The starting design is a nanobody set against a bacterial GIY-YIG domain-containing protein, with CDR3 making most of the contacts and CDR2 and the framework adding the rest.

Target: MQNREYYLYITMNWYRTVIYVGVTGNLDVRMAQHKSREVNGFTSKYFIDRLVYYETFQYVYDAIEREKQIKRWSRSKKLNLIKTINPKLEDLSTPSR

Starting nanobody: QVQLVESGGGLVQPGGSLRLSCVASGFTLAFTSSNWFRQAPGKEREFVAGVNLVTGIKYYADSVKGRFTVSRDDAKNTVYLQMNSLKPEDTGVYYCKRHDIRYRRSLWGQGTQVTVSS

Co-folded model of the target and the binder:
């Protein structure tokens, strides 16, 4: 049995107008990929790279089922979930000061 | 500083019950999960059960489903693990792990010993 963690995560663009829901086995690497422009030189104005919420899981299947559940939700329901712990929609990929 | 303290372990006969507690104390944190792990001598630490503190959704390893129940008392900043129908294979040190979403880090307690033996 692997001792790994899996993440359901939610990102938003700079203007907080677009929401993306995803699953990864390595949140730090995934967020670094979204924020690095040196890797592909691509502009980030359309990238959805602000981490606003996540949940941790011990089994990948649970993370995938959670992703499917949340993807069916309206925008307002997704925002309500996010705002229970992050009402200012701050980017959690940078450490709290 | 912030500490997690497990308690409630002990020696119990097969078929018995124990209730573990995980109390968080110290500076204000934004915990979003609380998970129980256990480790028997010579074995790797394994997930037992947990709860998402934002949603209330609970998760259980297959080996404990129907026998163990996670619950919480937010006023006391405490998460519980009710362990029923205990078996010798449940023996081990039980650890509480909580994740803080704002600091993006997890904290571990020091563990509490559970021994199921006749």
């Amino acid at each position: 049995m692997q001792n790994r963690e899996y993440y359901l995560y939610i990102t938003m663009n700079w203007y907080r107008t677009v929401i993306y829901v995803g699953v990864t086995g390595n949140l730090d690497v995934r967020m670094a990929q979204h924020k690095s422009r040196e890797v592909n030189g691509f502009t980030s104005k359309y990238f959805i790279d602000r981490l606003v919420y996540y949940e941790t899981f011990q089994y990948v299947y649970d993370a995938i089922e959670r992703e499917k559940q949340i993807k069916r939700w309206s925008r307002s329901k997704k925002l309500n979930l996010i705002k229970t712990i992050n009402p200012k929609l701050e980017d959690l990929s940078t450490p709290s000061r | 500083q912030v500490q997690l303290v497990e308690s409630g372990g002990g020696l119990v006969q097969p078929g018995g019950s124990l209730r573990l507690s995980c109390v968080a104390s110290g500076f204000t944190l934004a915990f979003t999960s609380s998970n129980w792990f256990r480790q028997a001598p010579g074995k790797e630490r394994e997930f037992v059960a947990g709860v998402n503190l934002v949603t209330g959704i609970k998760y259980y390893a297959d080996s404990v489903k129907g026998r163990f129940t996670v619950s919480r008392d937010d006023a006391k900043n405490t998460v519980y693990l009710q362990m029923n129908s205990l078996k010798p294979e449940d023996t081990g040190v039980y650890y509480c792990k909580r994740h803080d979403i704002r600091y993006r880090r997890s904290l571990w307690g020091q563990g509490t010993q559970v021994t199921v033996s006749s």

Residues are numbered sequentially along each chain, not by an antibody scheme. All structures and binding effects here are computed, and none has been measured in the laboratory.

In CDR3, His99, Ile101 and Arg104 gather around Tyr54, on a strand of the target. Lys97, Arg102 and Arg104 form salt bridges with the target's Glu5, Glu90 and Asp28, respectively. From CDR2, Val54 rests on the target's Ile85, and the binder's Tyr59 lies against the target's Phe57 and Asp62. Framework residues Phe37 and Phe47 cover the target's Gln58. This design is our first reference, the best so far, on which each candidate is built and against which it is judged.

The first candidate swaps His99 to Phe and Arg104 to Glu, and predicted binding is sharply reduced. No reliable pose emerges, so we can only reason from the old contacts. Phenylalanine cannot make the histidine's hydrogen bond to the target's Tyr54, and glutamate would put a negative charge where arginine paired with the target's Asp28.

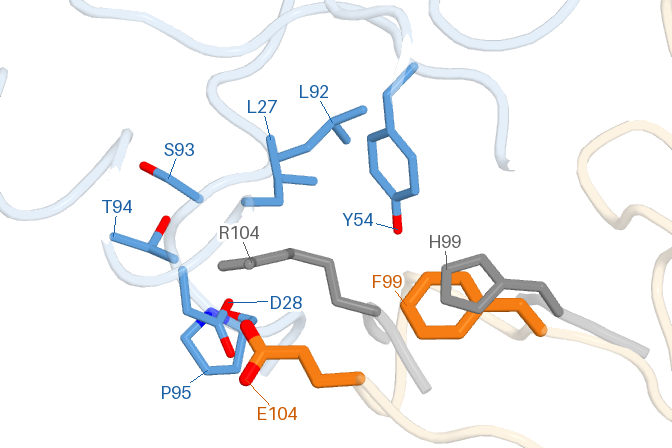
His99 to Phe and Arg104 to Glu are laid onto the earlier pose near the target's Asp28 and Tyr54, with old side chains gray, new ones orange and target residues blue. Throughout, dashed lines are the polar contacts of just the one model drawn; the text counts only contacts that most of the models share.

Swapping Tyr103 to Arg and Arg104 to Pro has a strongly negative predicted effect, and the complex is too uncertain to read. Tyr103 lay against the target's Ser96, while Arg104 reached its Asp28, Tyr54 and Ser93. Proline has neither that reach nor the charge, and an arginine one position along evidently does not compensate.

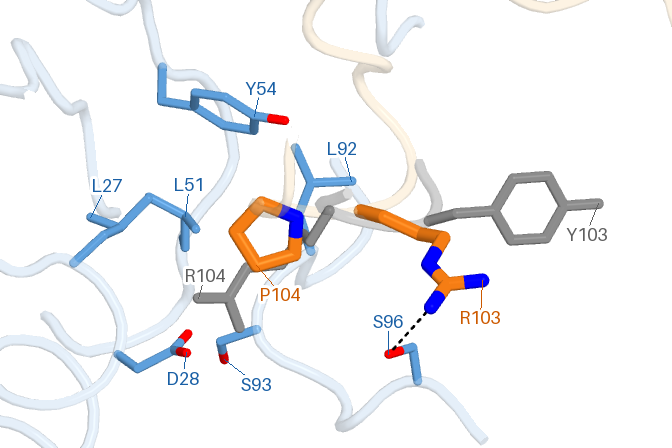
Tyr103 to Arg and Arg104 to Pro are shown with the target's Asp28, Tyr54 and Ser96.

With Ile101 to Leu and Arg104 to Phe, predicted affinity decreases steeply. The placement is again uncertain. Phenylalanine offers bulk but cannot form a salt bridge to the target's Asp28. Leucine branches differently from isoleucine, which might disturb the fit against the target's Tyr54, Ile85 and Leu92.

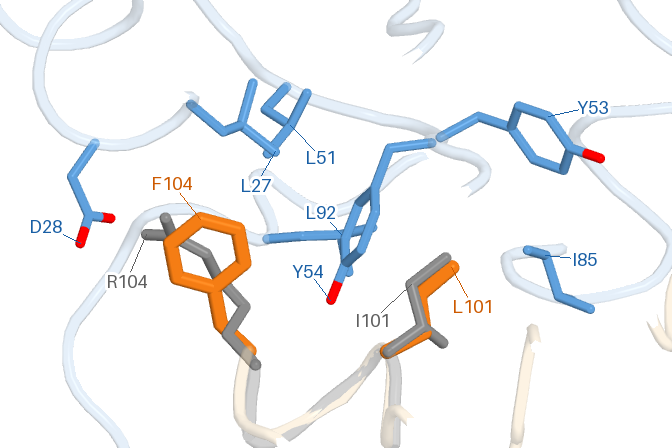
Ile101 to Leu and Arg104 to Phe appear among the target's Asp28, Tyr54, Ile85 and Leu92.

In CDR2, Val54 to Ile together with Tyr59 to Glu is predicted to diminish binding greatly, leaving no dependable pose. The first swap adds just one carbon beside the target's Ile85. The second looks more disruptive, since it replaces a ring lying on the target's Phe57 and Asp62 with a carboxylate that the aspartate should repel.

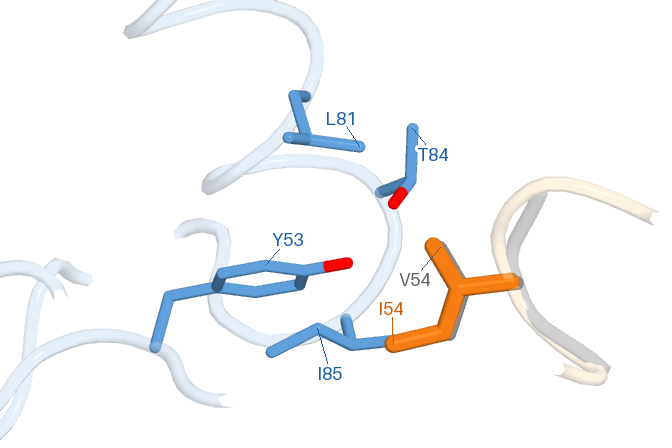
Val54 to Ile is laid onto the earlier pose near the target's Tyr53, Leu81 and Ile85.

Ile101 to Leu returns, now with Arg104 to Gly, and predicted binding drops heavily. The model cannot place the nanobody with assurance. Glycine removes the side chain that paired with the target's Asp28 and lay on its Tyr54, and it may also loosen the loop. Leucine's share of the loss cannot be separated out.

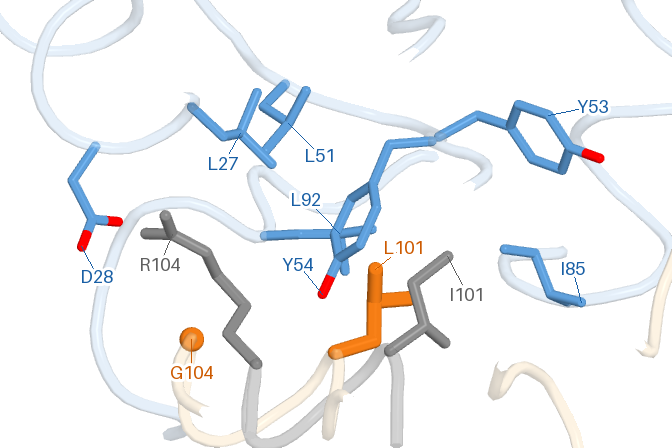
Ile101 to Leu and Arg104 to Gly are drawn beside the target's Leu27, Asp28, Tyr54 and Ile85.

For Asn35 to Thr in CDR1 and Val54 to Ser, the predicted effect is negative. Threonine gives up a faint contact with the target's Gln58, and serine trades packing on the target's Ile85 for a hydrogen bond to its Tyr53. Arg104 picks up the target's Leu92, but Ile101 and Arg102 lose their hydrogen bonds to its Tyr54 and Ile85, which may outweigh the gains.

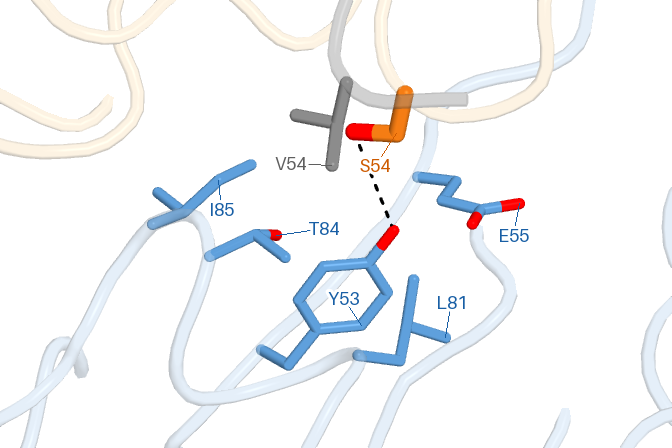
Val54 to Ser is shown with the target's Tyr53, Glu55 and Ile85.

A candidate carrying Lys97 to Pro and Arg104 to Val shows a large decrease in predicted affinity. There is no trustworthy pose, but neither replacement can keep the old salt bridges to the target's Glu5 and Asp28. Proline may also strain the backbone at the base of CDR3.

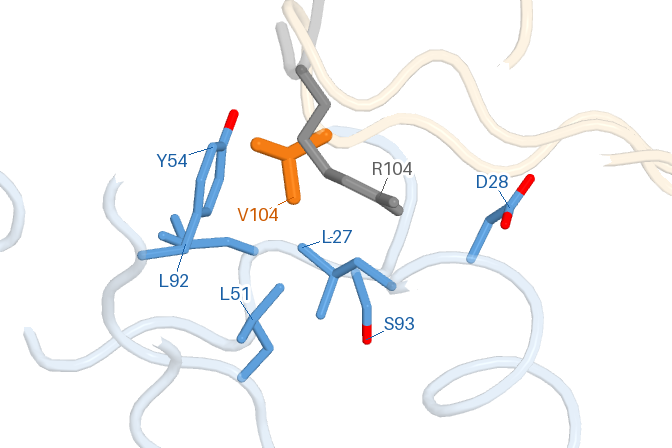
Arg104 to Val appears near the target's Asp28, Leu51 and Tyr54.

When Tyr103 goes to Lys and Ser106 to Asn, predicted binding is improved. Serine had no lasting contact, whereas the longer asparagine hydrogen-bonds to the target's Glu5, a plausible source of the gain. Lysine only brushes the target's Pro95, Ser96 and Arg97, so the tyrosine's packing seems dispensable. Elsewhere, the binder's Glu44 bonds to the backbone of the target's Met1, and Arg102 settles against the target's Leu92. Both swaps enter the reference.

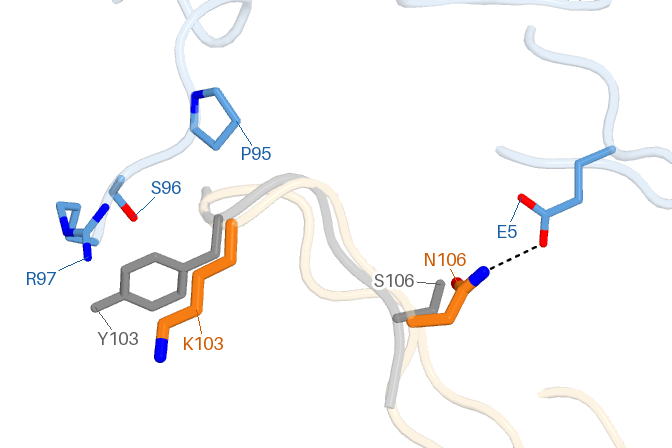
Tyr103 to Lys and Ser106 to Asn are drawn with the target's Glu5, Pro95, Ser96 and Arg97.

Combining Ile101 to Leu with Arg102 to Ser is predicted to diminish binding severely. Leucine still touches the target's Tyr54 and Ile85 but loses Leu92 and the backbone hydrogen bond to Tyr54. Serine keeps a backbone link to the target's Ser96 but is too short to make arginine's contacts with Ile85, Glu90 and Leu92. A new bond from the binder's Ser33 to the target's Thr56 does not make up the difference.

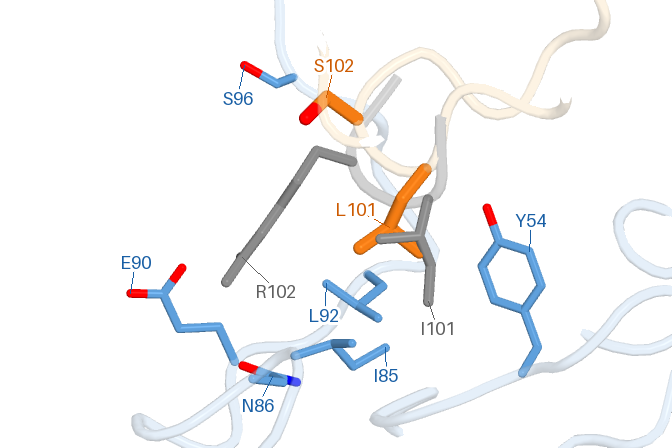
Ile101 to Leu and Arg102 to Ser are shown among the target's Tyr54, Ile85, Glu90 and Leu92.

Ser33 to Arg, paired with Ile57 to Val, leaves predicted binding much reduced. Arginine turns a light touch on the target's Thr56 into a hydrogen bond to its backbone, while valine loses a marginal contact with the target's Arg66. The binder's Glu44 and Val54 also let go of the target's Met1 and Ile85. Perhaps the bulky arginine shifts the nanobody, though these contacts hardly explain so large a loss.

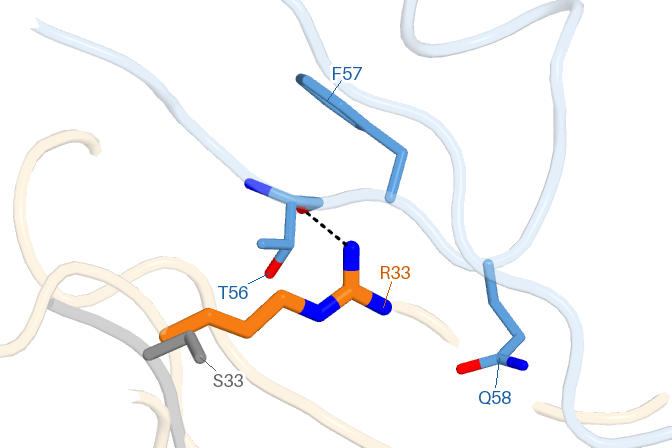
Ser33 to Arg is drawn beside the target's Thr56, Phe57 and Gln58.

Swapping Leu29 to Pro and Ile101 to Phe is predicted to boost binding. The ring keeps isoleucine's contacts with the target's Tyr54, Ile85 and Leu92 and extends to Tyr53 and Asn86, suggesting that it fills this largely hydrophobic patch better. The binder's Ala30 now meets the target's Ile85, and Asp100 makes a backbone hydrogen bond to the target's Tyr54, although Glu44's bond to Met1 and Val54's packing on Ile85 lapse. Position 29 has no persistent contact either way, but proline could help by shaping CDR1. This becomes the reference.

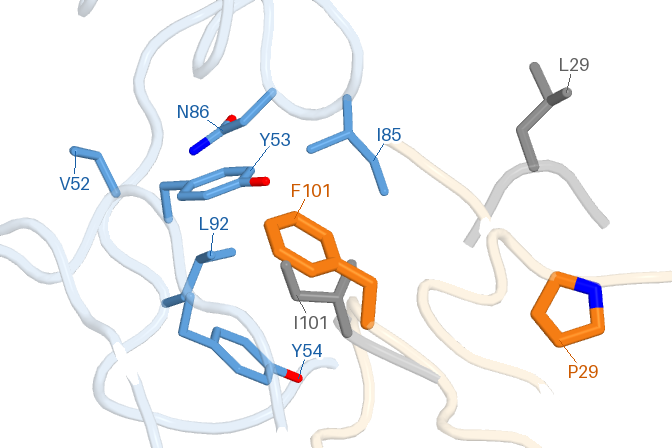
Leu29 to Pro and Ile101 to Phe are shown with the target's Tyr53, Tyr54, Ile85, Asn86 and Leu92.

Predicted affinity decreases sharply with Asn52 to Asp and Lys103 to Asp, and no convincing pose is found. Asn52 only grazed the target's Glu55, and Lys103 has no stable contact in the reference, so lost contacts explain little. Repulsion is a likelier cause, since one new carboxylate would sit near Glu55 and the other in a loop that engages several acidic target residues.

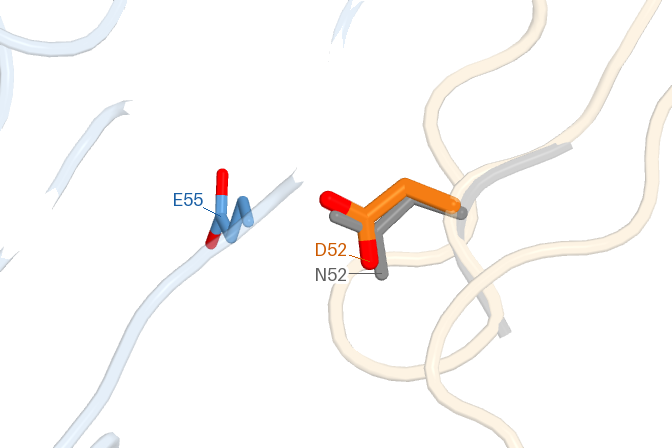
Asn52 to Asp is laid onto the earlier pose beside the target's Glu55.

Next come Asn35 to Ile and Arg104 to Val, with a strongly negative predicted effect. Like asparagine, isoleucine just skims the target's Gln58. Valine finds packing on the target's Leu27, Met31 and Tyr54 but forfeits the salt bridge to Asp28 and the hydrogen bond to the Leu92 backbone. The binder's Asn106 also releases the target's Glu5. Hydrophobic contact, even with a little more from the binder's Thr32 and Val54, seems a poor substitute for these polar links.

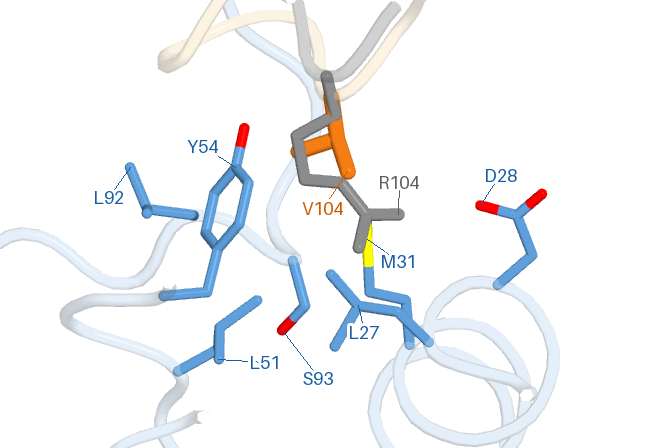
Arg104 to Val appears among the target's Leu27, Asp28, Met31 and Tyr54.

With Asn35 to Arg and Phe101 to Arg, predicted binding is greatly reduced. Arg35 gains a salt bridge to the target's Glu5 and packs on its Phe57. Arg101, however, retains only the target's Tyr54 and Ile85 out of the ring's five partners, and the binder's Ala30, Asp100 and Arg102 each lose a contact. Putting a charge in the hydrophobic patch probably costs more than the new ion pair returns.

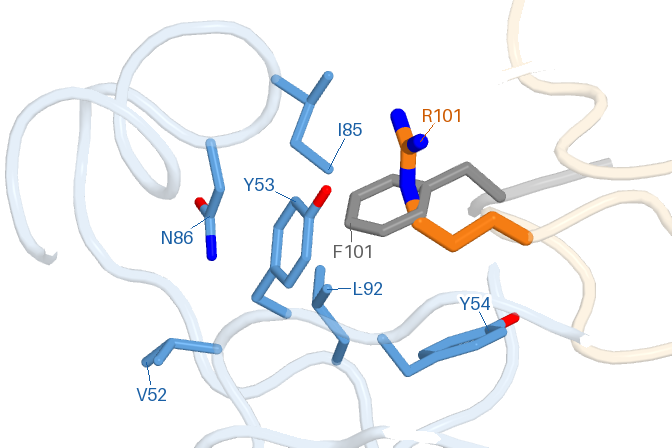
Phe101 to Arg is drawn against the target's Tyr53, Tyr54, Ile85 and Leu92.

Changing the binder's Thr32 to Ile and Tyr59 to Arg increases predicted affinity. Threonine was scarcely in contact with the target's Ile85, whereas isoleucine joins the cluster on the target's Tyr54. Arginine leaves the target's Phe57, lies along the target's own Tyr59 and adds a salt bridge to Asp62, where tyrosine only packed. Both swaps suit their surroundings, so either could be responsible, and both are carried forward.

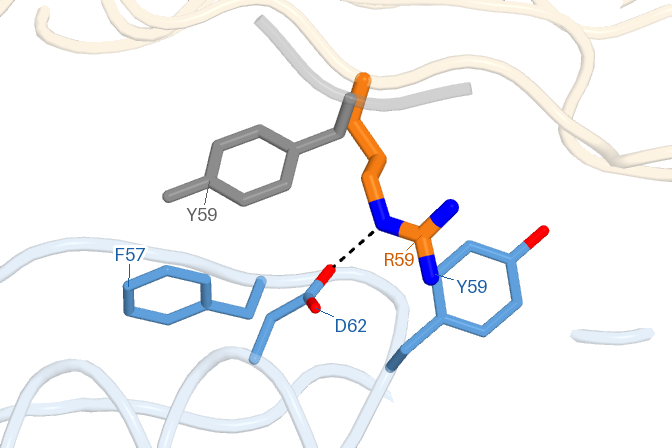
The binder's Tyr59 to Arg swap is shown with the target's Phe57, Tyr59 and Asp62.

For Arg59 to Glu with Phe101 to Met, predicted binding falls a long way. Glutamate touches the target's Phe57 and bonds to the backbone of its Gln58, but puts like charge beside Asp62 in place of the salt bridge. Methionine keeps most of the ring's contacts, missing only the target's Asn86, while the binder's Asp100 loses its bond to the target's Tyr54. The charge reversal is the stronger suspect.

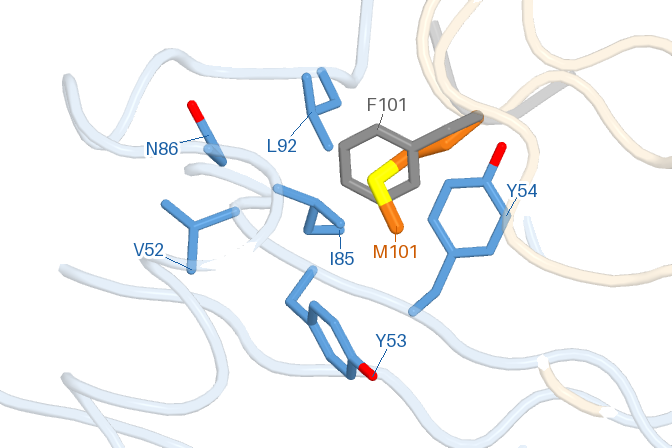
Phe101 to Met appears beside the target's Tyr53, Tyr54, Ile85 and Asn86.

Asp100 to Asn plus Phe101 to Tyr is predicted to diminish binding. Asn100 loses the backbone hydrogen bond to the target's Tyr54. Tyr101 bonds to the backbone of the target's Ile85 but no longer packs on Tyr53 or Asn86, and the binder's Arg102 loses its own bond to that backbone along with its contact on the target's Leu92. Despite some new packing elsewhere, the hydroxyl may simply displace an existing partner.

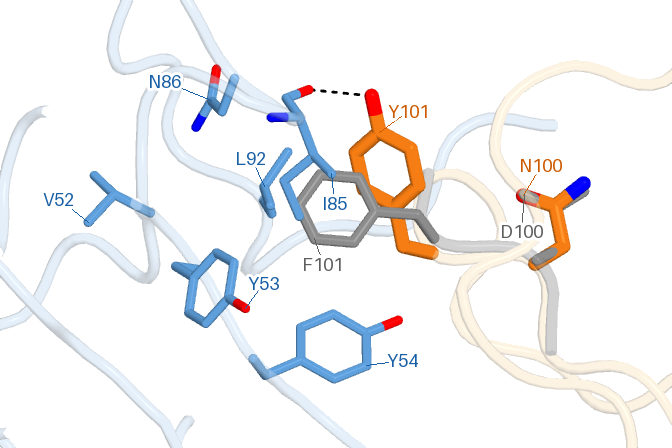
Asp100 to Asn and Phe101 to Tyr are drawn with the target's Tyr53, Tyr54, Ile85 and Asn86.

The best design overall carries Leu29 to Pro, Thr32 to Ile, Tyr59 to Arg, Ile101 to Phe, Tyr103 to Lys and Ser106 to Asn. Its modelled interface is confident, and its predicted binding is greatly improved over the start.

Final nanobody: QVQLVESGGGLVQPGGSLRLSCVASGFTPAFISSNWFRQAPGKEREFVAGVNLVTGIKRYADSVKGRFTVSRDDAKNTVYLQMNSLKPEDTGVYYCKRHDFRKRRNLWGQGTQVTVSS

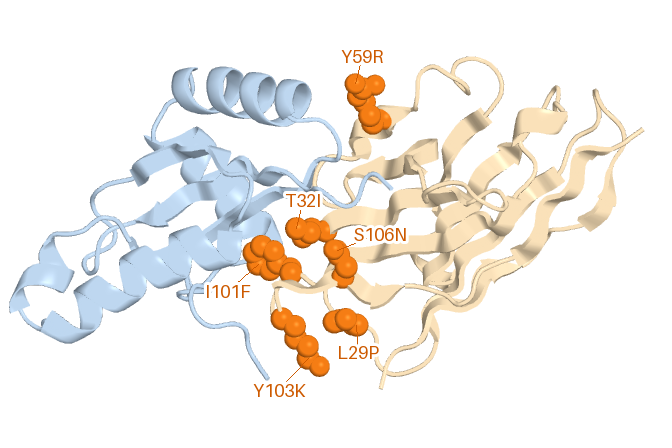
The final complex shows the target in pale blue and the binder in pale orange, with side chains that differ from the start as orange spheres.

Because the swaps come in pairs, the preference at any one position is an inference. The predictions favor a binder that surrounds the target's Tyr54, with hydrophobic Ile32, the hydrogen-bonding ring of His99, the backbone of Asp100 and, above all, Phe101 spanning the patch from Tyr53 to Leu92. Framework Phe37 and Phe47 supply aromatic cover for the target's Gln58. Around this core, the models favor long, positive side chains facing the target's acids: Arg104 to Asp28, Arg102 to Glu90, Arg59 to Asp62 and Lys97 to Glu5, with Asn106 adding a hydrogen bond there.

They argue against replacing Arg104, since every candidate that does so loses heavily, and against shortening Arg102 or introducing carboxylates near the target's Asp28, Glu55 or Asp62. At position 101, candidates with leucine, methionine, arginine or tyrosine all fall below their reference. A new hydrogen bond or salt bridge appears to be worth having only when the core contacts survive.